# Fitting a nanobody to RimP

The surface this nanobody covers on RimP, a ribosome maturation factor from Cytophaga, comprises an N-terminal helix, a neighbouring strand and a patch formed by later parts of the chain.

Target sequence: MSKQELEIKTYVSDLLQERAELFLVDIAFSGTHSRRKILVILDKDSGILIDECGEFSRALGNLIEENNLFGDNAYVLEVSSPGMDRPLLVSRQYKRRIGNTLSFLLNDGTQFDAVLESVSEEGVVVMPAPQKVKKSNKKEAVVDVAIEPRKLRFEEIKKCNLIVSFK

Starting nanobody: QVQLVESGGGLVQPGGRLRLSCAASGFTLSIFLMQWYRQSPGTERELVAAIDTSSGSTDYGDSVKGRFTISRDNAKTTVYLEMNSLKPEDTATYYCSALTSFGTYWGRGTQVTVSS

The predicted pose of the binder on its target:
């Protein structure tokens, strides 16, 4: 229960009310009493820009200073986007990934890749990725596994990462 | 889908009390903060109370400190506002909000009128 943490969350809420396209991915507090570290991770359905993180950071910093939240104690404020190599943490991050291939690890241990078709507040609809074809004859791999949309609830997903193609 | 529904508003005499409820449904979302706001016609929306859903820490607007108490249901994402020693100045539409991972959600409000 830090009152400071509640106040920072309140400032973040106020700022997001004016920036409807931004959403909070994570907020974390660490460090010592005399040097707190505040991490705010934001995103946007079209992908948040570094300038947007900077503007938000300045606005949040101004509220912290105007209210003298830390007094004479030092603090570090970081406002950033999620990294592309990091797992998706919150449901809204999925919206930007519609059409992308994602790697899923489910709570039951199942792992698979799938193309993200749609996102709701409860979960996602995915299209399983074509399986690699083993040469059994000649190849010419037409995916003959029945490819049907699959619904996943967010609580079924243990971990989800963007699959980025490289050459 | 996520909904916030306020209830418990009404007409009360000065010095009276009311308990507002904010029932949340469809929550599979991360909720970082729940708040009560109020607004009278012709004024800006005013923060009344906030509760951190993880720590349980609370805070209040200066005009209601000592009179209002925000709390939450132990098993659900229901939030309450106990309003004591009500004054005519507390007359407003009261809104619940939730800061979530999918954005900020608002209820449609419940009217509180304090009048003799």
């Amino acid at each position: 229960m830090s009152k400071q943490e509640l106040e920072i969350k309140t400032y973040v809420s106020d700022l997001l009310q004016e920036r409807a396209e931004l959403f909070l991915v994570d907020i974390a507090f660490s460090g010592t009493h005399s040097r707190r570290k505040i991490l705010v991770i934001l995103d946007k359905d079209s992908g948040i820009l570094i300038d947007e993180c900077g503007e938000f950071s300045r606005a949040l910093g101004n509220l912290i200073e105007e209210n003298n939240l830390f007094g004479d104690n030092a603090y570090v404020l970081e406002v950033s986007s999620p990294g592309m190599d990091r797992p998706l943490l919150v449901s809204r991050q999925y919206k930007r990934r519609i059409g992308n291939t994602l790697s899923f690890l489910l709570n039951d241990g199942t792992q698979f890749d799938a193309v993200l078709e749609s996102v709701s507040e409860e979960g996602v609809v995915v299209m399983p990725a074509p399986q690699k074809v083993k040469k059994s004859n000649k190849k010419e791999a037409v995916v003959d596994v029945a490819i049907e949309p699959r619904k996943l609830r967010f609580e079924e997903i243990k971990k989800c990462n963007l699959i980025v193609s490289f050459k | 889908q996520v909904q916030l529904v306020e209830s418990g508003g009404g007409l009360v005499q000065p010095g009276g009390r009311l308990r507002l409820s904010c029932a949340a449904s469809g929550f599979t979302l991360s909720i970082f903060l729940m708040q009560w706001y109020r607004q009278s016609p012709g004024t800006e929306r005013e923060l009344v109370a906030a509760i951190d859903t993880s720590s349980g820490s609370t805070d209040y607007g200066d005009s209601v400190k000592g009179r209002f108490t925000i709390s939450r249901d132990n098993a659900k994402t229901t939030v309450y506002l106990e309003m004591n020693s009500l004054k005519p100045e507390d007359t407003a539409t009261y809104y619940c909000s939730a800061l979530t991972s999918f954005g900020t959600y608002w209820g449609r409000g419940t009217q509180v009128t304090v009048s003799s």

All structures and binding changes here are computed, not measured. Each candidate mutates the baseline, the best nanobody so far.

## CDR3 and the target helix

Q: Binder Tyr105 only grazes target Glu121. What is your call on tyrosine 105 to asparagine: keep, cut, or indifferent?

A: Keep; predicted binding improves, and this becomes the baseline. Asn105 makes no lasting contact, but binder Phe27 now meets target Ser120 and Glu121, while some helix contacts disappear. Removing the ring may let CDR1 settle closer.

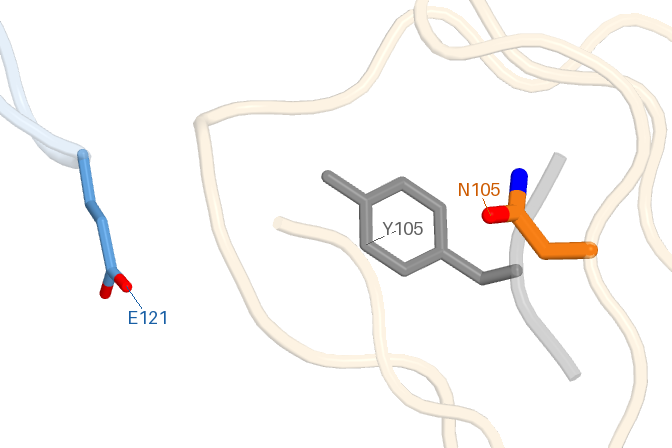
Tyrosine 105 (gray, old) to asparagine (orange, new), with target Glu121 (blue). Here and below, any dashes link polar atoms that lie close in one sampled model; the discussion ignores those that don't recur across predictions.

Q: Binder Thr104 hydrogen-bonds to target Ser13 and rests against Gln17. Is complex formation favoured or disfavoured by threonine 104 to valine?

A: Neither; the prediction is about the same, so the baseline stays. Similarly sized valine touches both residues, suggesting that the hydrogen bonds are dispensable.

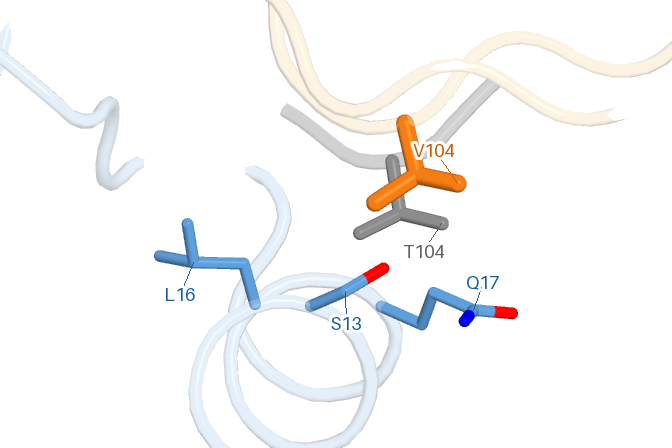
Threonine 104 to valine, with target Ser13, Leu16 and Gln17.

Q: Binder Gln35 hydrogen-bonds to target Thr10. Would the glutamine 35 to threonine candidate bind better or worse than the baseline?

A: Far worse, the model predicts. Thr35 has no stable target partner, and the nanobody shifts. The shorter side chain probably cannot reach the helix.

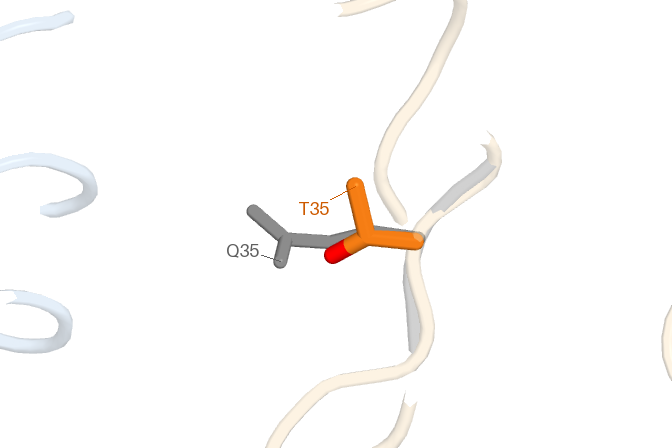
Glutamine 35 to threonine, with the old binder laid onto the new pose.

Q: Binder Thr58 brushes target Leu6, while binder Ser101 touches target Val90 and forms a backbone hydrogen bond with Arg92. Would threonine 58 to leucine plus serine 101 to tyrosine strengthen the grip?

A: No, the predicted grip is far weaker. No reliable binding arrangement emerges. Tyrosine may crowd its site, but either mutation could be responsible.

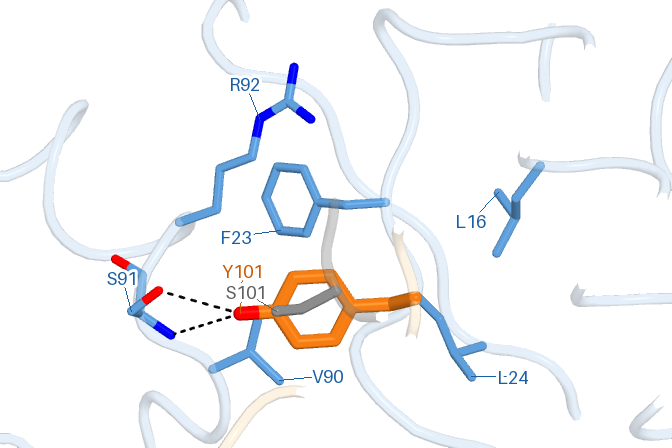
Serine 101 to tyrosine, with target Leu16, Phe23, Leu24, Val90, Ser91 and Arg92.

## Between helix, strand and target Arg92

Q: Binder Leu99 lies against target Ser13 and Leu24. Keep, cut, or indifferent: leucine 99 to phenylalanine?

A: Cut; computed binding worsens. The ring additionally reaches target Lys9 and Val12, but the nanobody moves and its Phe32 loses a backbone hydrogen bond to Lys9. Extra bulk seems to come at its neighbours' expense.

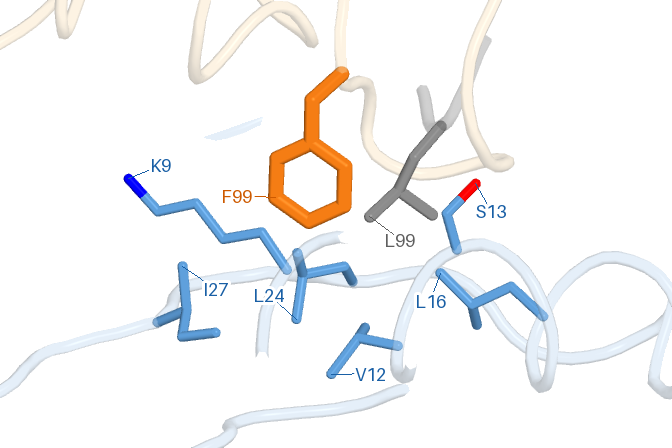
Leucine 99 to phenylalanine, with target Lys9, Val12, Ser13 and Leu24.

Q: Binder Ser101 meets target Val90 and Arg92, and binder Thr104 meets target Ser13 and Gln17. Do serine 101 to asparagine and threonine 104 to leucine favour or disfavour the complex?

A: They disfavour it in the model. Asn101 trades the bond with Arg92 for one with target Ser91, and Leu104 adds target Leu16. Lost CDR1 packing may outweigh these gains, though neither mutation is isolated.

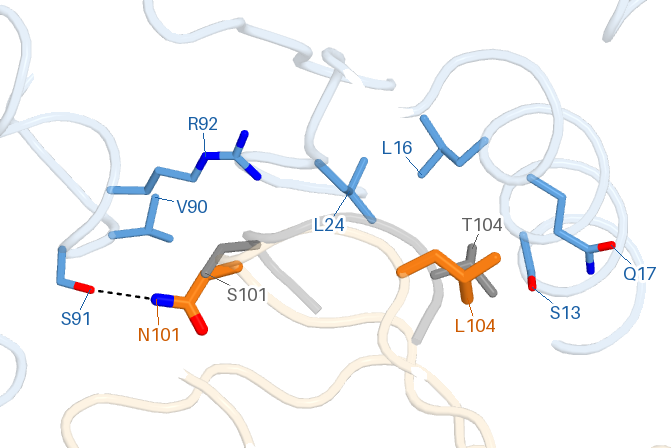
Serine 101 to asparagine and threonine 104 to leucine, with target Ser13, Leu16, Gln17, Val90 and Ser91.

Q: Binder Leu99 touches target Ser13 and Leu24, and binder Phe102 leans on target Arg92. Would leucine 99 to phenylalanine with phenylalanine 102 to tyrosine bind better or worse?

A: Neither; predicted binding is about level, and the baseline stands. The nanobody shifts, Phe99 again adds target Lys9 and Val12, and Tyr102 adds target Phe23. Tyrosine apparently offsets the cost of Phe99 here.

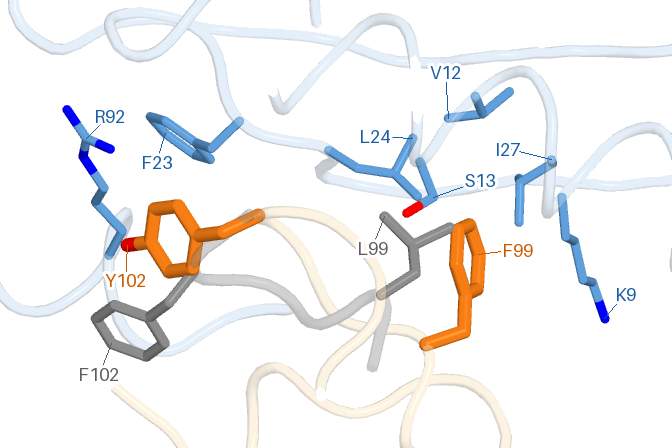
Leucine 99 to phenylalanine and phenylalanine 102 to tyrosine, with target Lys9, Val12, Phe23, Leu24 and Arg92.

Q: Binder Phe102 contacts target Arg92, and binder Thr104 contacts target Ser13 and Gln17. Would phenylalanine 102 to tyrosine plus threonine 104 to leucine tighten the grip?

A: No, the modelled grip weakens. Tyr102 gains hydrogen bonds with target Ser91 and Arg92, but Leu104 loses Ser13 and some CDR1 packing goes. The new bonds seemingly fail to compensate.

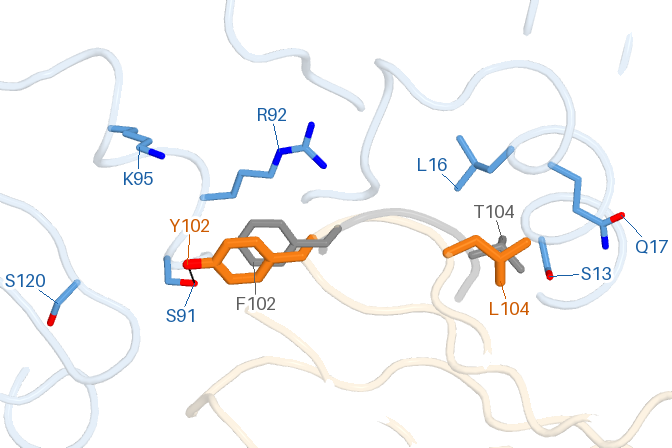
Phenylalanine 102 to tyrosine and threonine 104 to leucine, with target Ser13, Gln17, Ser91 and Arg92.

## Aromatic contacts and target Lys9

Q: Binder Phe27 touches target Ser120 and Glu121; binder Phe32 covers target Leu24 and Val25 and makes a backbone hydrogen bond with Lys9. Keep, cut, or indifferent: phenylalanine 27 to methionine with phenylalanine 32 to glutamate?

A: Cut; predicted binding falls sharply, with no trustworthy placement. A charge against the hydrophobic strand is a plausible cause, but both rings go at once.

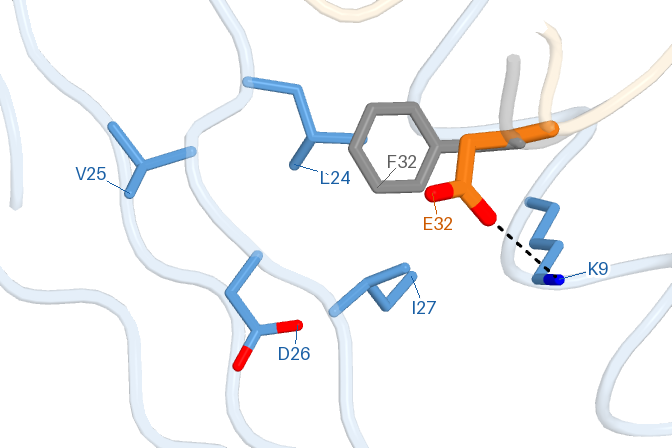
Phenylalanine 32 to glutamate, with target Lys9, Leu24, Val25, Asp26 and Ile27.

Q: Binder Phe102 rests on target Arg92. Is complex formation favoured or disfavoured by phenylalanine 102 to tyrosine alone?

A: Strongly disfavoured, by prediction. Tyr102 keeps Arg92 and adds target Phe23, while binder Leu33 and Asp52 lose some helix packing. The contacts do not explain so large a drop. Since this mutation and Phe99 are neutral together, their effects evidently do not add.

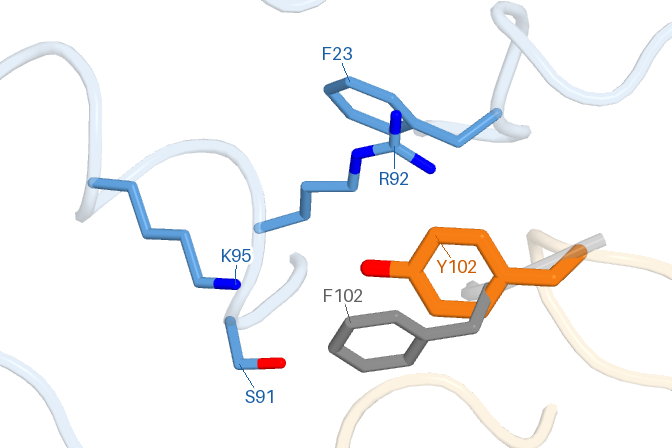
Phenylalanine 102 to tyrosine, with target Phe23, Ser91, Arg92 and Lys95.

Q: Binder Asp52 forms a salt bridge with target Lys9, and binder Phe102 touches target Arg92. Would aspartate 52 to tyrosine plus phenylalanine 102 to tryptophan bind better or worse?

A: Much worse in the model, which finds no convincing complex. Tyrosine cannot form the salt bridge and both replacements are bulkier, so either could contribute.

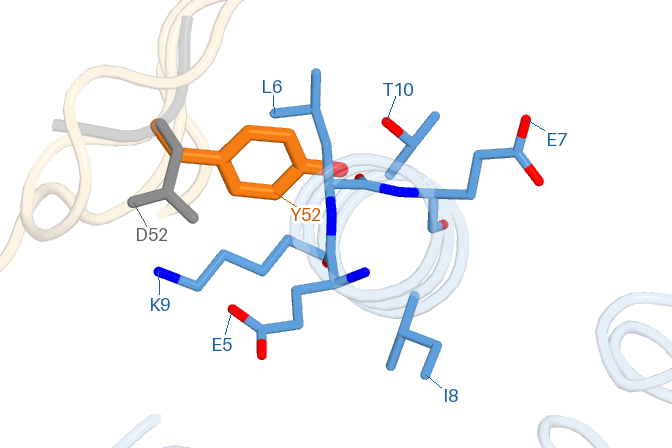
Aspartate 52 to tyrosine, laid onto the earlier pose, with target Glu5, Leu6 and Lys9.

Q: Binder Leu99 and Thr104 share target Ser13 and touch Leu24 and Gln17 respectively. Would leucine 99 to tryptophan with threonine 104 to glutamine strengthen the hold?

A: No, the predicted hold is far weaker, and the nanobody's position becomes uncertain. Two larger side chains may overfill the space beside the helix.

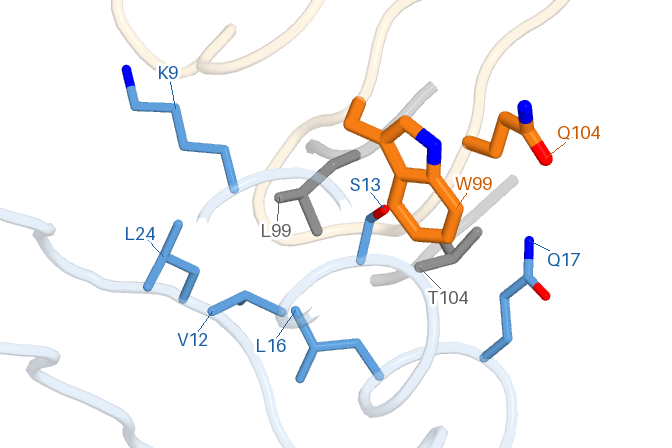
Leucine 99 to tryptophan and threonine 104 to glutamine, with target Ser13, Gln17 and Leu24.

Q: Binder Phe102 lies on target Arg92, while binder Gly103 skims target Phe23 and Arg92. What is your call on phenylalanine 102 to tyrosine with glycine 103 to serine?

A: Cut; computed binding worsens greatly. Tyr102 gains a backbone hydrogen bond with Arg92, Ser103 hardly engages, and binder Trp106 loses its bond to target Gln17. Tyrosine alone also fares badly, so serine need not be the cause.

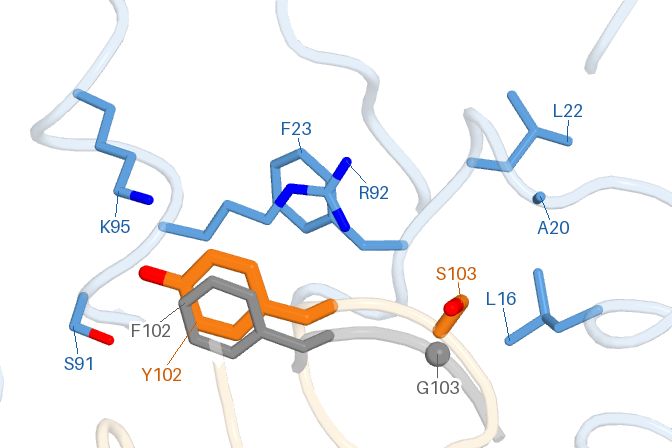
Phenylalanine 102 to tyrosine and glycine 103 to serine, with target Phe23, Ser91 and Arg92.

## Polar positions across the loops

Q: Binder Asp52 pairs with target Lys9, close to the like charge of target Glu5. Does aspartate 52 to glutamate favour or disfavour the complex?

A: It is predicted to disfavour it heavily, leaving no dependable pose. The charge is unchanged, so the extra length probably spoils the fit.

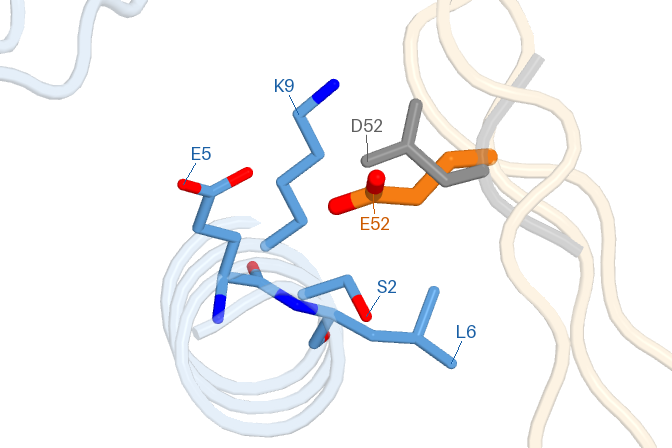
Aspartate 52 to glutamate, laid onto the earlier pose, with target Ser2, Glu5, Leu6 and Lys9.

Q: Binder Thr28 has no lasting target contact, and binder Thr104 meets target Ser13 and Gln17. Would threonine 28 to aspartate with threonine 104 to valine bind better or worse?

A: Better, the model predicts, and both mutations join the baseline. Asp28 hydrogen-bonds to target Ser91 and touches Phe154, while Val104 rests against target Ser13 and Gln17. Valine alone is neutral, so aspartate probably supplies the gain.

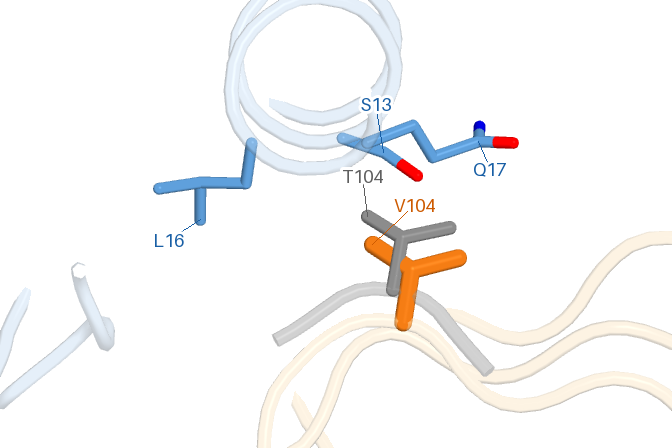
Threonine 104 to valine, with target Ser13, Leu16 and Gln17.

## The whole interface

The best design carries threonine 28 to aspartate, threonine 104 to valine and tyrosine 105 to asparagine. Its predicted binding is far better than the starting nanobody's, with moderate confidence in the modelled interface.

Final nanobody: QVQLVESGGGLVQPGGRLRLSCAASGFDLSIFLMQWYRQSPGTERELVAAIDTSSGSTDYGDSVKGRFTISRDNAKTTVYLEMNSLKPEDTATYYCSALTSFGVNWGRGTQVTVSS

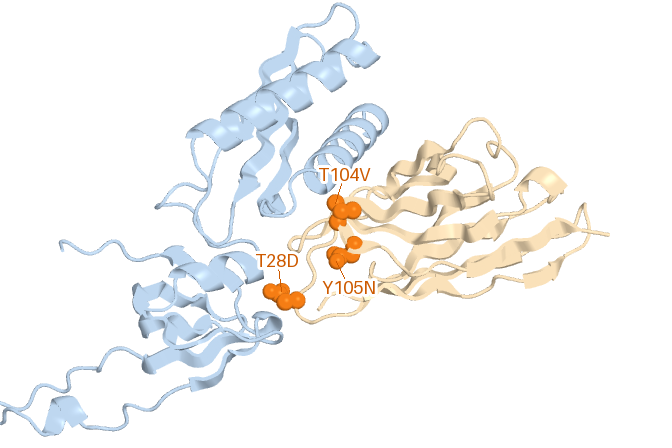
The final complex, with the target pale blue, the binder pale orange and the mutated side chains as orange spheres.

Along the helix and strand, the predictions favour binder Asp52 for target Lys9, binder Gln35 for target Thr10, and hydrophobic binder Phe32 and Leu99 over target Leu24. On the adjoining patch, they favour binder Asp28, Ser101 and Phe102 against target Ser91, Val90 and Arg92 respectively. Binder position 104 suits compact threonine or valine, and 105 suits asparagine over tyrosine.

They argue against shortening binder Gln35, lengthening Asp52, placing tyrosine at 102, or replacing the Phe27 and Phe32 rings together. No candidate that clearly enlarges CDR3 side chains improves predicted binding, even when it adds contacts.